# Reading the interface of a minibinder, edit by edit

The target was a CMP/dCMP-type deaminase domain-containing protein.

Target sequence: MTSTSRRRVGAVLYNKNKVVATATNIETKSHPLQAYFAERVGLGEKIYLHAEIAALIKCKQECDTIVVARVNAQDKLRMAKPCPICELALKEAGVSNIYYTTNEH

Starting binder sequence: MDYRIEVIVAGIYIALGQFDKAERLRNELLREVRGSKEARDALESVREELRAFREEAEEDPDYEPGYFTDRAIRSIRRYLRAANN

Here is the predicted structure of the unmutated complex.
């Protein structure tokens, strides 16, 4: 029986009008790309994949836009602003349009 | 209707493993979008990502889909509309 934990963050990478990659957060998986950008912003211990970087790993082409969405256990929108690690990775990938959910107010 | 917002919503459905919802939304959009190559290309990208991610999920024994309610999706649509203004 696999775990029943739910993924609460989705990331969608876009090039112009097209979806080019999608991903969710993976709390138990590390990746060298995550560790690389984490080290560059001084957070080298944060090696587990965030949804944004998981999407960048999957992307085989240019991307200019990302949307990040988060919900809590009560299905309310929560803050999903990319962390400094993911901001650097997105910038270097050429992603200039960054949209994310905020806490419902 | 702004198909760009709905393509993003479809992508979120795919990312969280709600494949039937993504497919239904894409089919609704195909019925509403006429003549626009840009919109048709966008909807084709949804179909391609849906197929690819479904295959990845089938190959991963630890994969578990996420869940959004209709209320959460309505809130996401509102956010995206505000961000595009």
């Amino acid at each position: 029986m696999t775990s029943t934990s739910r993924r609460r963050v989705g990331a969608v990478l876009y090039n112009k009008n097209k979806v080019v990659a999608t991903a969710t957060n993976i709390e138990t998986k590390s990746h060298p790309l995550q560790a690389y950008f984490a080290e560059r912003v001084g957070l080298g211990e944060k090696i587990y994949l965030h949804a944004e970087i998981a999407a960048l790993i999957k992307c085989k082409q240019e991307c200019d836009t990302i949307v990040v969405a988060r919900v809590n256990a009560q299905d309310k929108l929560r803050m999903a602003k990319p962390c400094p690690i993911c901001e650097l990775a997105l910038k270097e990938a050429g992603v200039s349009n960054i949209y994310y959910t905020t806490n419902e107010h | 209707m702004d198909y760009r917002i709905e393509v993003i919503v479809a992508g979120i459905y795919i990312a969280l493993g709600q494949f039937d919802k993504a497919e239904r939304l894409r089919n609704e959009l195909l019925r509403e979008v006429r003549g626009s190559k840009e919109a048709r290309d966008a909807l084709e990208s949804v179909r391609e990502e849906l197929r690819a991610f479904r295959e990845e999920a089938e190959e991963d024994p630890d994969y578990e889909p996420g869940y959004f309610t209709d209320r959460a999706i309505r809130s996401i649509r509102r956010y995206l509309r505000a961000a595009n203004n």

All structures and binding outcomes here were computed, and none was checked by experiment.

## The target's strands

Step 1 combined E49D and Y63N. Binder E49 lay against target V19, A21 and T22 and hydrogen-bonded to T22, while Y63 had no steady partner. The binder bearing both edits was predicted to engage the target far less tightly than the parent sequence, here the starting binder. No reliable bound arrangement emerged. Aspartate, one carbon shorter than glutamate, may have fallen short of T22.

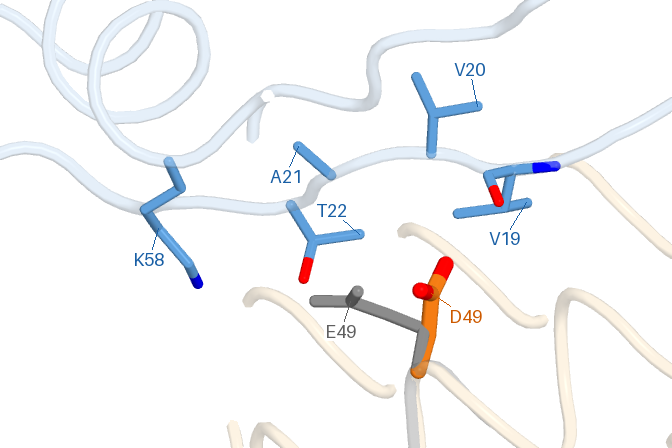
E49D overlaid on the earlier pose near target V19, A21 and T22, with the old side chain gray, the new one orange and target residues blue. Each close-up shows one of several predicted models, with close polar atoms joined by dashes; the description keeps to bonds found in a majority of the models.

Step 2 made L16F and S75L. Binder L16 grazed target V9 and G10, while S75 touched target L77 and hydrogen-bonded to E104. Against the parent sequence, a large predicted advantage went to the variant, which became the new parent. F16 spread across target R8, V9, G10, A69 and V71, and L75 rested on target L77 and E104. Either larger side chain could have helped by burying more surface.

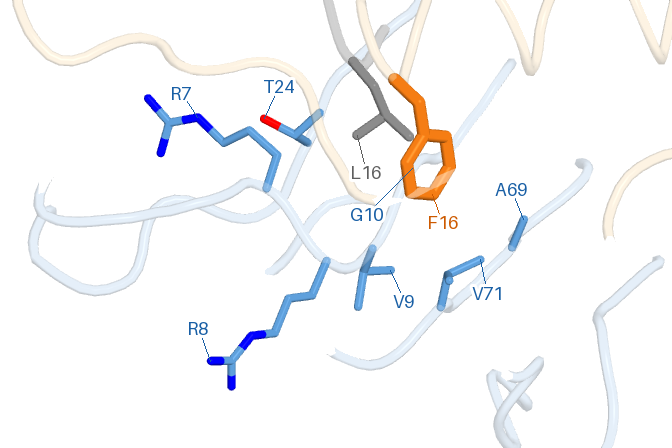
L16F beside target R8, V9, G10, A69 and V71.

Step 3 tried F16E and E56W, replacing that ring and a glutamate salt-bridged to target K58. The variant was predicted to bind far less strongly and was set aside. E16 found no lasting contact, and W56 only brushed target I26. Losing the aromatic packing, the charge pair or both could explain the drop.

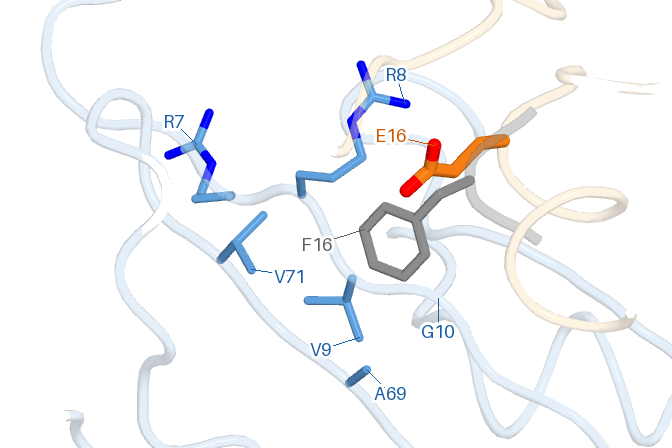
F16E near target R8, V9, G10, A69 and V71.

Step 4 paired I8T with E49D. Binder I8 sat against target Y14 and V67, with a backbone hydrogen bond to Y14, and E49 held target T22. I'd call the pair a heavy loser for predicted binding, and the parent sequence stayed. The binder could not be placed with confidence. A second failure involving D49 cast suspicion on it, though a polar threonine in a hydrophobic patch may also have hurt.

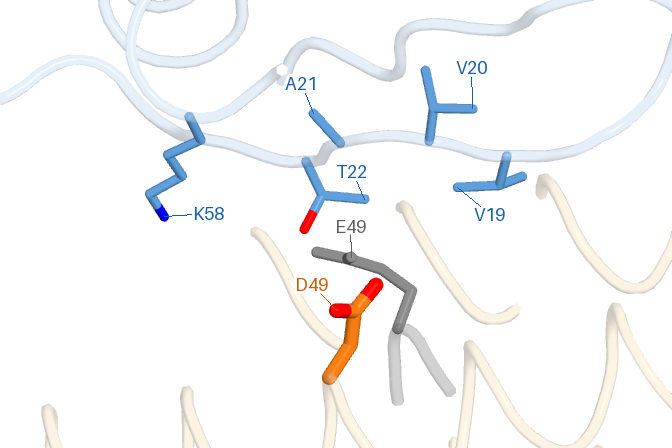
E49D beside target V19, A21, T22 and K58.

Step 5 introduced I8F and G11V in binder helix 1, where I8 met target Y14 and V67, and G11 skimmed target V12, Y14 and T22. The prediction flagged the pair as probably looser than the parent sequence, which was retained. F8 contacted target V12, V67 and A69, and V11 met target V12, V19 and T22. However, binder F16 lost target A69 and binder L75 lost target L77, suggesting that the added bulk shifted the fit.

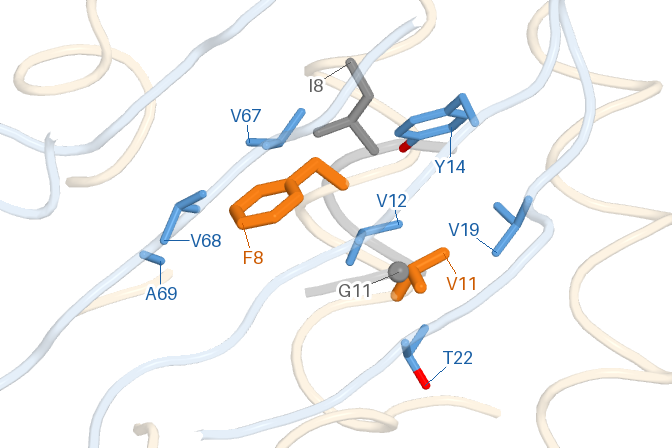
I8F and G11V among target V12, Y14, V19, T22, V67 and A69.

Step 6 made A15L and N84L. Binder A15 rested on target G10, and N84 scarcely reached target Y99. The binder bearing these leucines was predicted to engage far less tightly than the parent sequence, so neither was kept. It had no dependable pose. Glycine lets a helix approach the target's backbone closely, so position 15 may have lacked room for leucine.

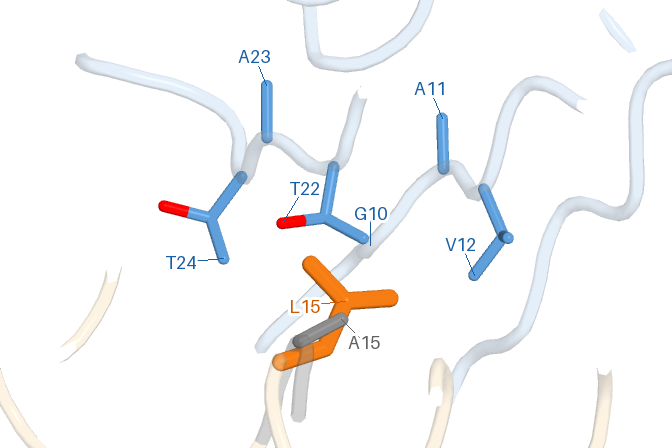
A15L facing target G10, A11 and T22 to T24.

## Around target T22 and the flanking loops

Step 7 brought F53T and F68L. Binder F53 lightly touched target T22, A23, T24 and K58, while F68 leaned on target V71. Against the parent sequence, the predicted advantage went to the variant, and both edits were carried forward. T53 hydrogen-bonded to target T22, L68 only grazed V71, and binder R71 gained a salt bridge and hydrogen bond to target D75. Trading a loosely seated ring for a directed polar contact plausibly helped, although neither edit was tested alone.

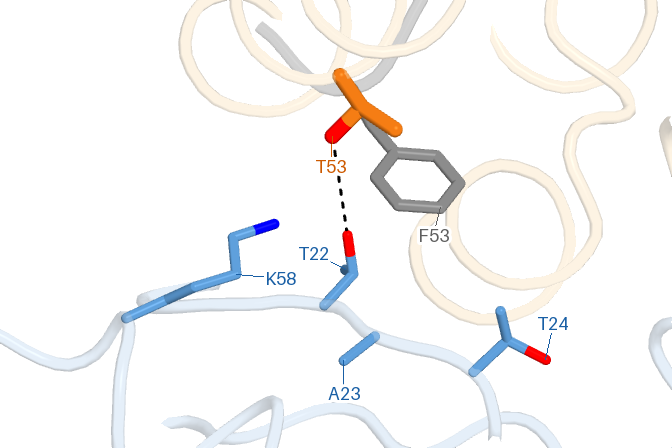
F53T beside target T22, A23, T24 and K58.

Step 8 combined E38Y and Y79Q. Binder E38 only brushed target N17, and Y79 had no steady contact in this parent. The variant was predicted to bind more strongly and became the parent sequence. Y38 lay against target N17 and hydrogen-bonded to it through its own backbone. Q79 touched target L77 and hydrogen-bonded to the side chain and backbone of T102. Either new attachment may have supplied the gain.

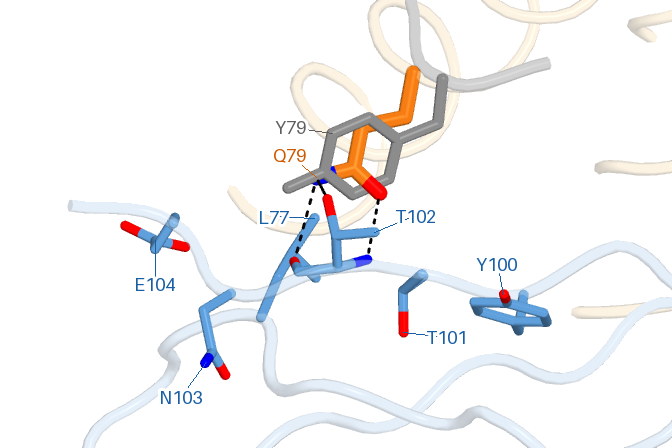
Y79Q near target L77, T101 and T102.

Step 9 tried E49L and L68F. Binder E49 now added a salt bridge with target K58 to its T22 hydrogen bonds, and L68 skimmed target V71. I'd call this pair a loser for predicted binding by a wide margin, and it was dropped. L49 still packed against target V19, A21 and T22 but made no polar bonds, while F68 met target A69 and V71. Position 49 seemed to need the carboxylate as well as the packing.

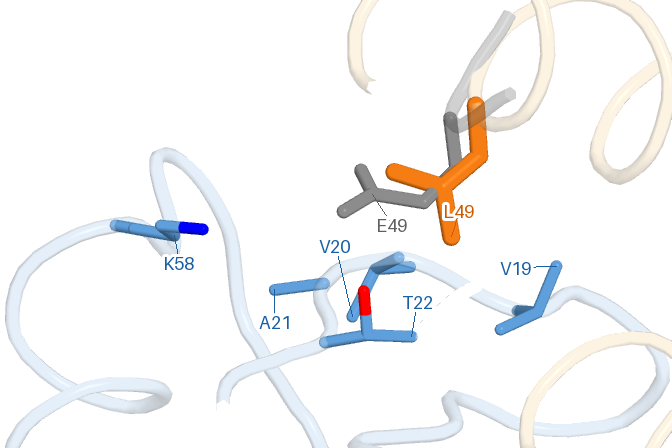
E49L beside target V19, A21, T22 and K58.

Step 10 made F16M and S45D. Binder F16 covered target R8 to G10 and A69, while S45 touched target K18 and V19 and hydrogen-bonded to the V19 backbone. The prediction flagged the variant as probably much looser than the parent sequence, which stood. M16 kept all but A69, whereas D45 lost the hydrogen bond and most of its contact. Aspartate normally cannot donate a hydrogen bond as serine does, which may have compounded the loss of the ring.

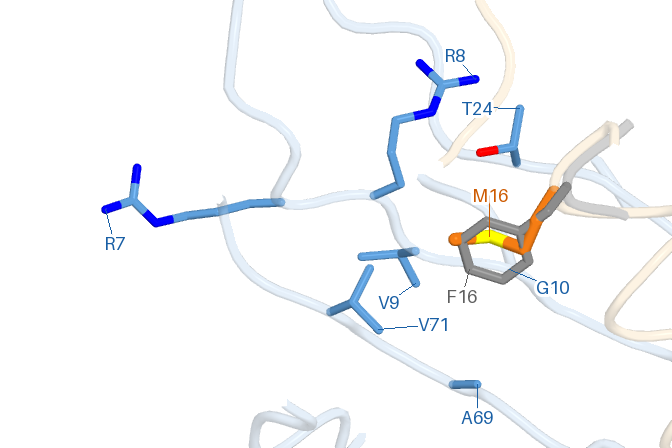
F16M near target R8, V9, G10 and A69.

Step 11 paired I14Q with Q79Y. Binder I14 rested on target T22, and Q79 engaged target L77 and T102. The binder bearing both was predicted to hold less tightly than the parent sequence and was not kept. Q14 hardly reached T22. Y79 touched target T101 instead of L77 but retained the T102 hydrogen bonds, so altered packing at either position seemed the likelier cause.

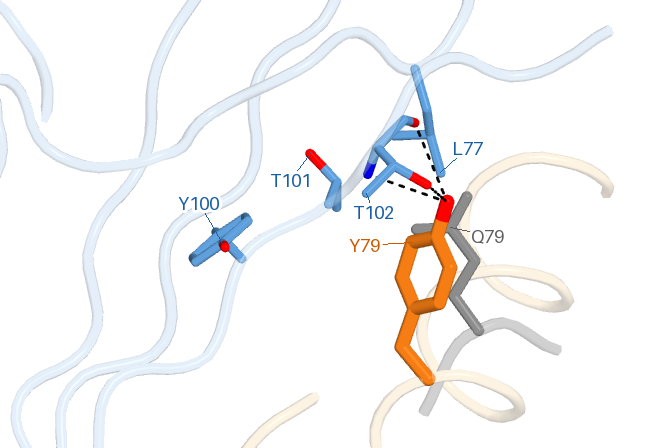
Q79Y among target L77, Y100, T101 and T102.

Step 12 introduced A42S and Y63W. Binder A42 sat against target N17, and Y63 grazed target R7. Against the parent sequence, predicted binding was roughly a tie, and the parent stayed. S42 added a hydrogen bond to the N17 backbone, while W63 remained marginal. A new hydrogen bond may gain little when it replaces one made with water.

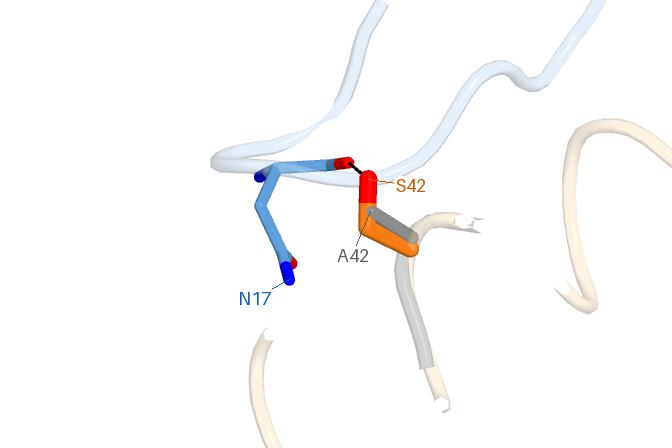
A42S next to target N17.

Step 13 made A15K and D41T. Binder A15 lay just within reach of target G10, A11 and T22 to T24, and D41 brushed target K18. The variant was expected to bind far less strongly and was discarded. No trustworthy pose was found. As with leucine, crowding at position 15 was a reasonable guess, here with the added cost of burying a charge.

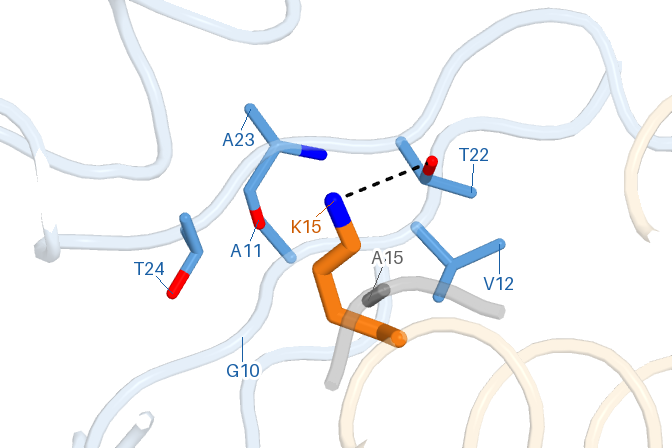
A15K facing target G10, A11 and T22 to T24.

## The patch from target V67 to L77

Step 14 tried T69I and I76Q. Binder T69 touched and hydrogen-bonded to target D75, while I76 packed against target L77. I'd call the pair a big loser for predicted binding, leaving the parent sequence in place. I69 now met target V71, Q76 met target V67, and binder R71 lost its salt bridge to D75. The weakened hold on D75 and a polar amide facing valine were both plausible costs.

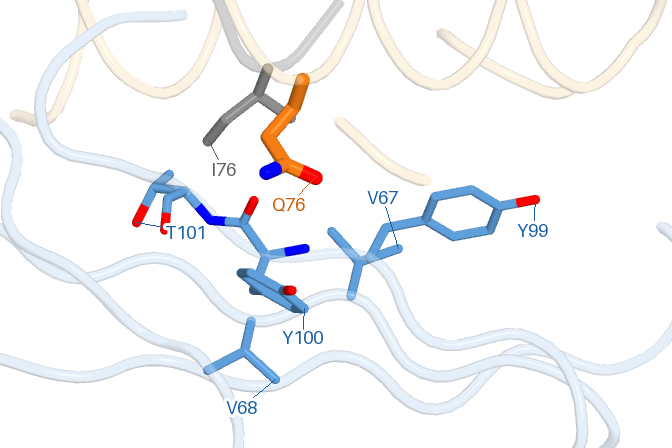
I76Q near target V67, Y99 and T101, with the old binder overlaid on the new pose.

Step 15 combined I12L and A72V, whose old side chains contacted target A69 and V71, respectively. The prediction flagged the pair as probably indistinguishable from the parent sequence, and it was not adopted. Both contacts survived, with L12 adding target V12 and V72 adding target D75. These sites apparently tolerated modest hydrophobic changes without rewarding them.

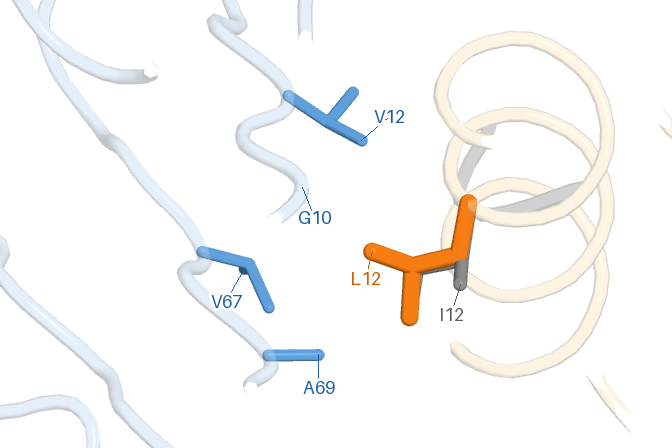
I12L among target G10, V12, V67 and A69.

Step 16 made L75F and A83V in helix 4. Binder L75 lay on target L77 and E104, and A83 had no steady partner. The binder bearing these edits was expected to engage about as tightly as the parent sequence, which was retained. F75 kept the same neighbours, and V83 reached target Y99. Leucine may already have covered the useful surface at position 75.

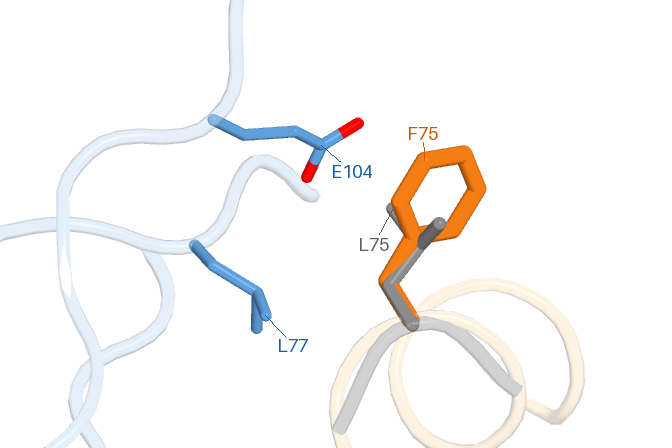
L75F beside target L77 and E104.

## The target's N-terminal stretch and T102 loop

Step 17 paired F16D with V46A. Binder F16 covered target R8 to G10 and A69, while V46 skimmed target V19. Against the variant, the predicted advantage went to the parent sequence, which stayed. D16 formed a salt bridge with target R8, and A46 still skimmed V19. Binder P65 and Y67 let go of target S5 and S3. The charge pair apparently could not replace the ring's broad packing.

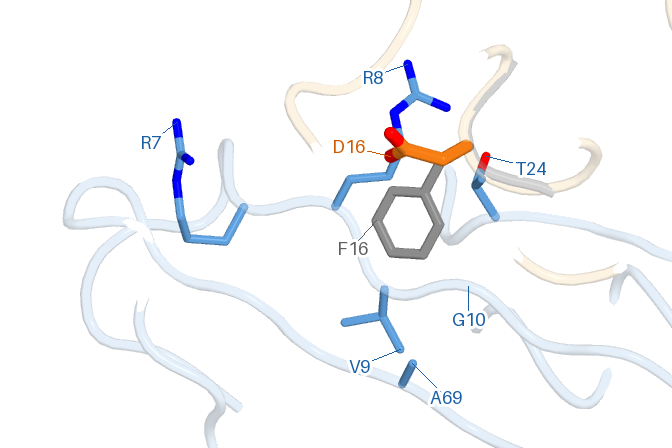
F16D near target R8, V9, G10 and A69.

Step 18 introduced I14Y and Q79N. Binder I14 touched target T22, and Q79 held target L77 and T102. The variant was predicted to bind far less strongly and was set aside. Neither new residue kept a stable contact. Asparagine may have been too short to reach T102, and tyrosine may have fitted poorly in the isoleucine's place.

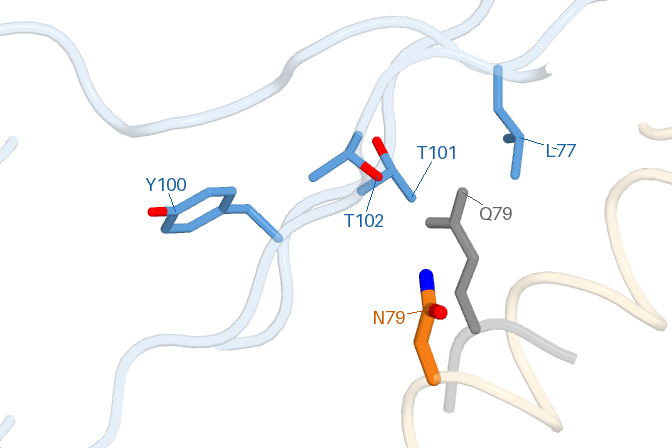
Q79N near target L77, T101 and T102.

Step 19 made S45N and Y67D. Binder S45 touched target K18 and hydrogen-bonded to the V19 backbone, while Y67 lay on target M1 and S3. I'd call the pair a loser for predicted binding, and it was not kept. N45 retained only K18, D67 merely grazed target R7 and V71, and binder Y38 and A42 lost contacts with target N17. Those N17 losses had also accompanied S45D, hinting that a larger residue at 45 displaced helix 3.

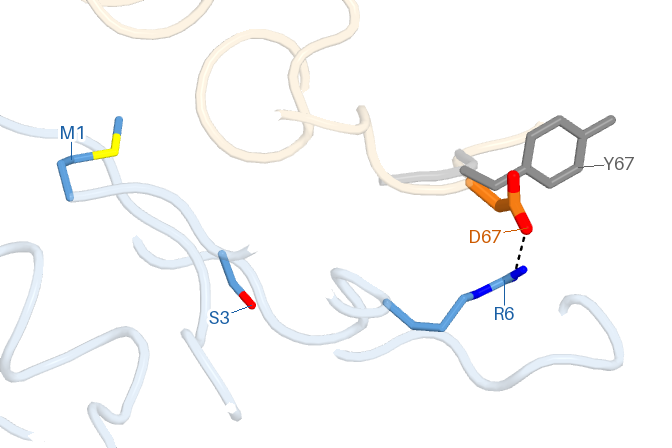
Y67D near target M1, S3 and R6.

## The whole interface

The best design was the variant from step 8, predicted to bind far better than the start. It carried L16F, E38Y, F53T, F68L, S75L and Y79Q.

Final binder sequence: MDYRIEVIVAGIYIAFGQFDKAERLRNELLREVRGSKYARDALESVREELRATREEAEEDPDYEPGYLTDRAIRLIRRQLRAANN

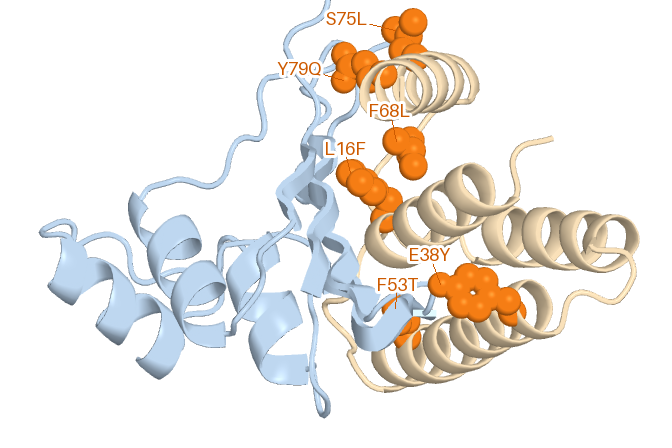
The final complex, with the target pale blue, the binder pale orange and side chains that differ from the start as orange spheres.

Because edits came in pairs, the preferences at single positions remained inferences. On binder helix 1, the predictions favored hydrophobic packing against the target's strands: isoleucine at 8 and 14, isoleucine or leucine at 12, and phenylalanine at 16, with small residues at 11 and 15. On helix 3, they favored polar groups of the right length, with S45 at the target's V19 backbone, E49 and T53 at target T22, and E49 and E56 near target K58. Tyrosine at 38 suited target N17.

In the binder's loop and helix 4, they favored Y67 at the target's N-terminus, T69 and R71 at target D75, hydrophobic residues at 75 and 76 over target L77, and Q79 reaching target T102. They argued against enlarging binder positions 15 or 45, shortening 49 or 79, removing the carboxylate at 49, and putting polar or charged side chains at 8, 16 or 76.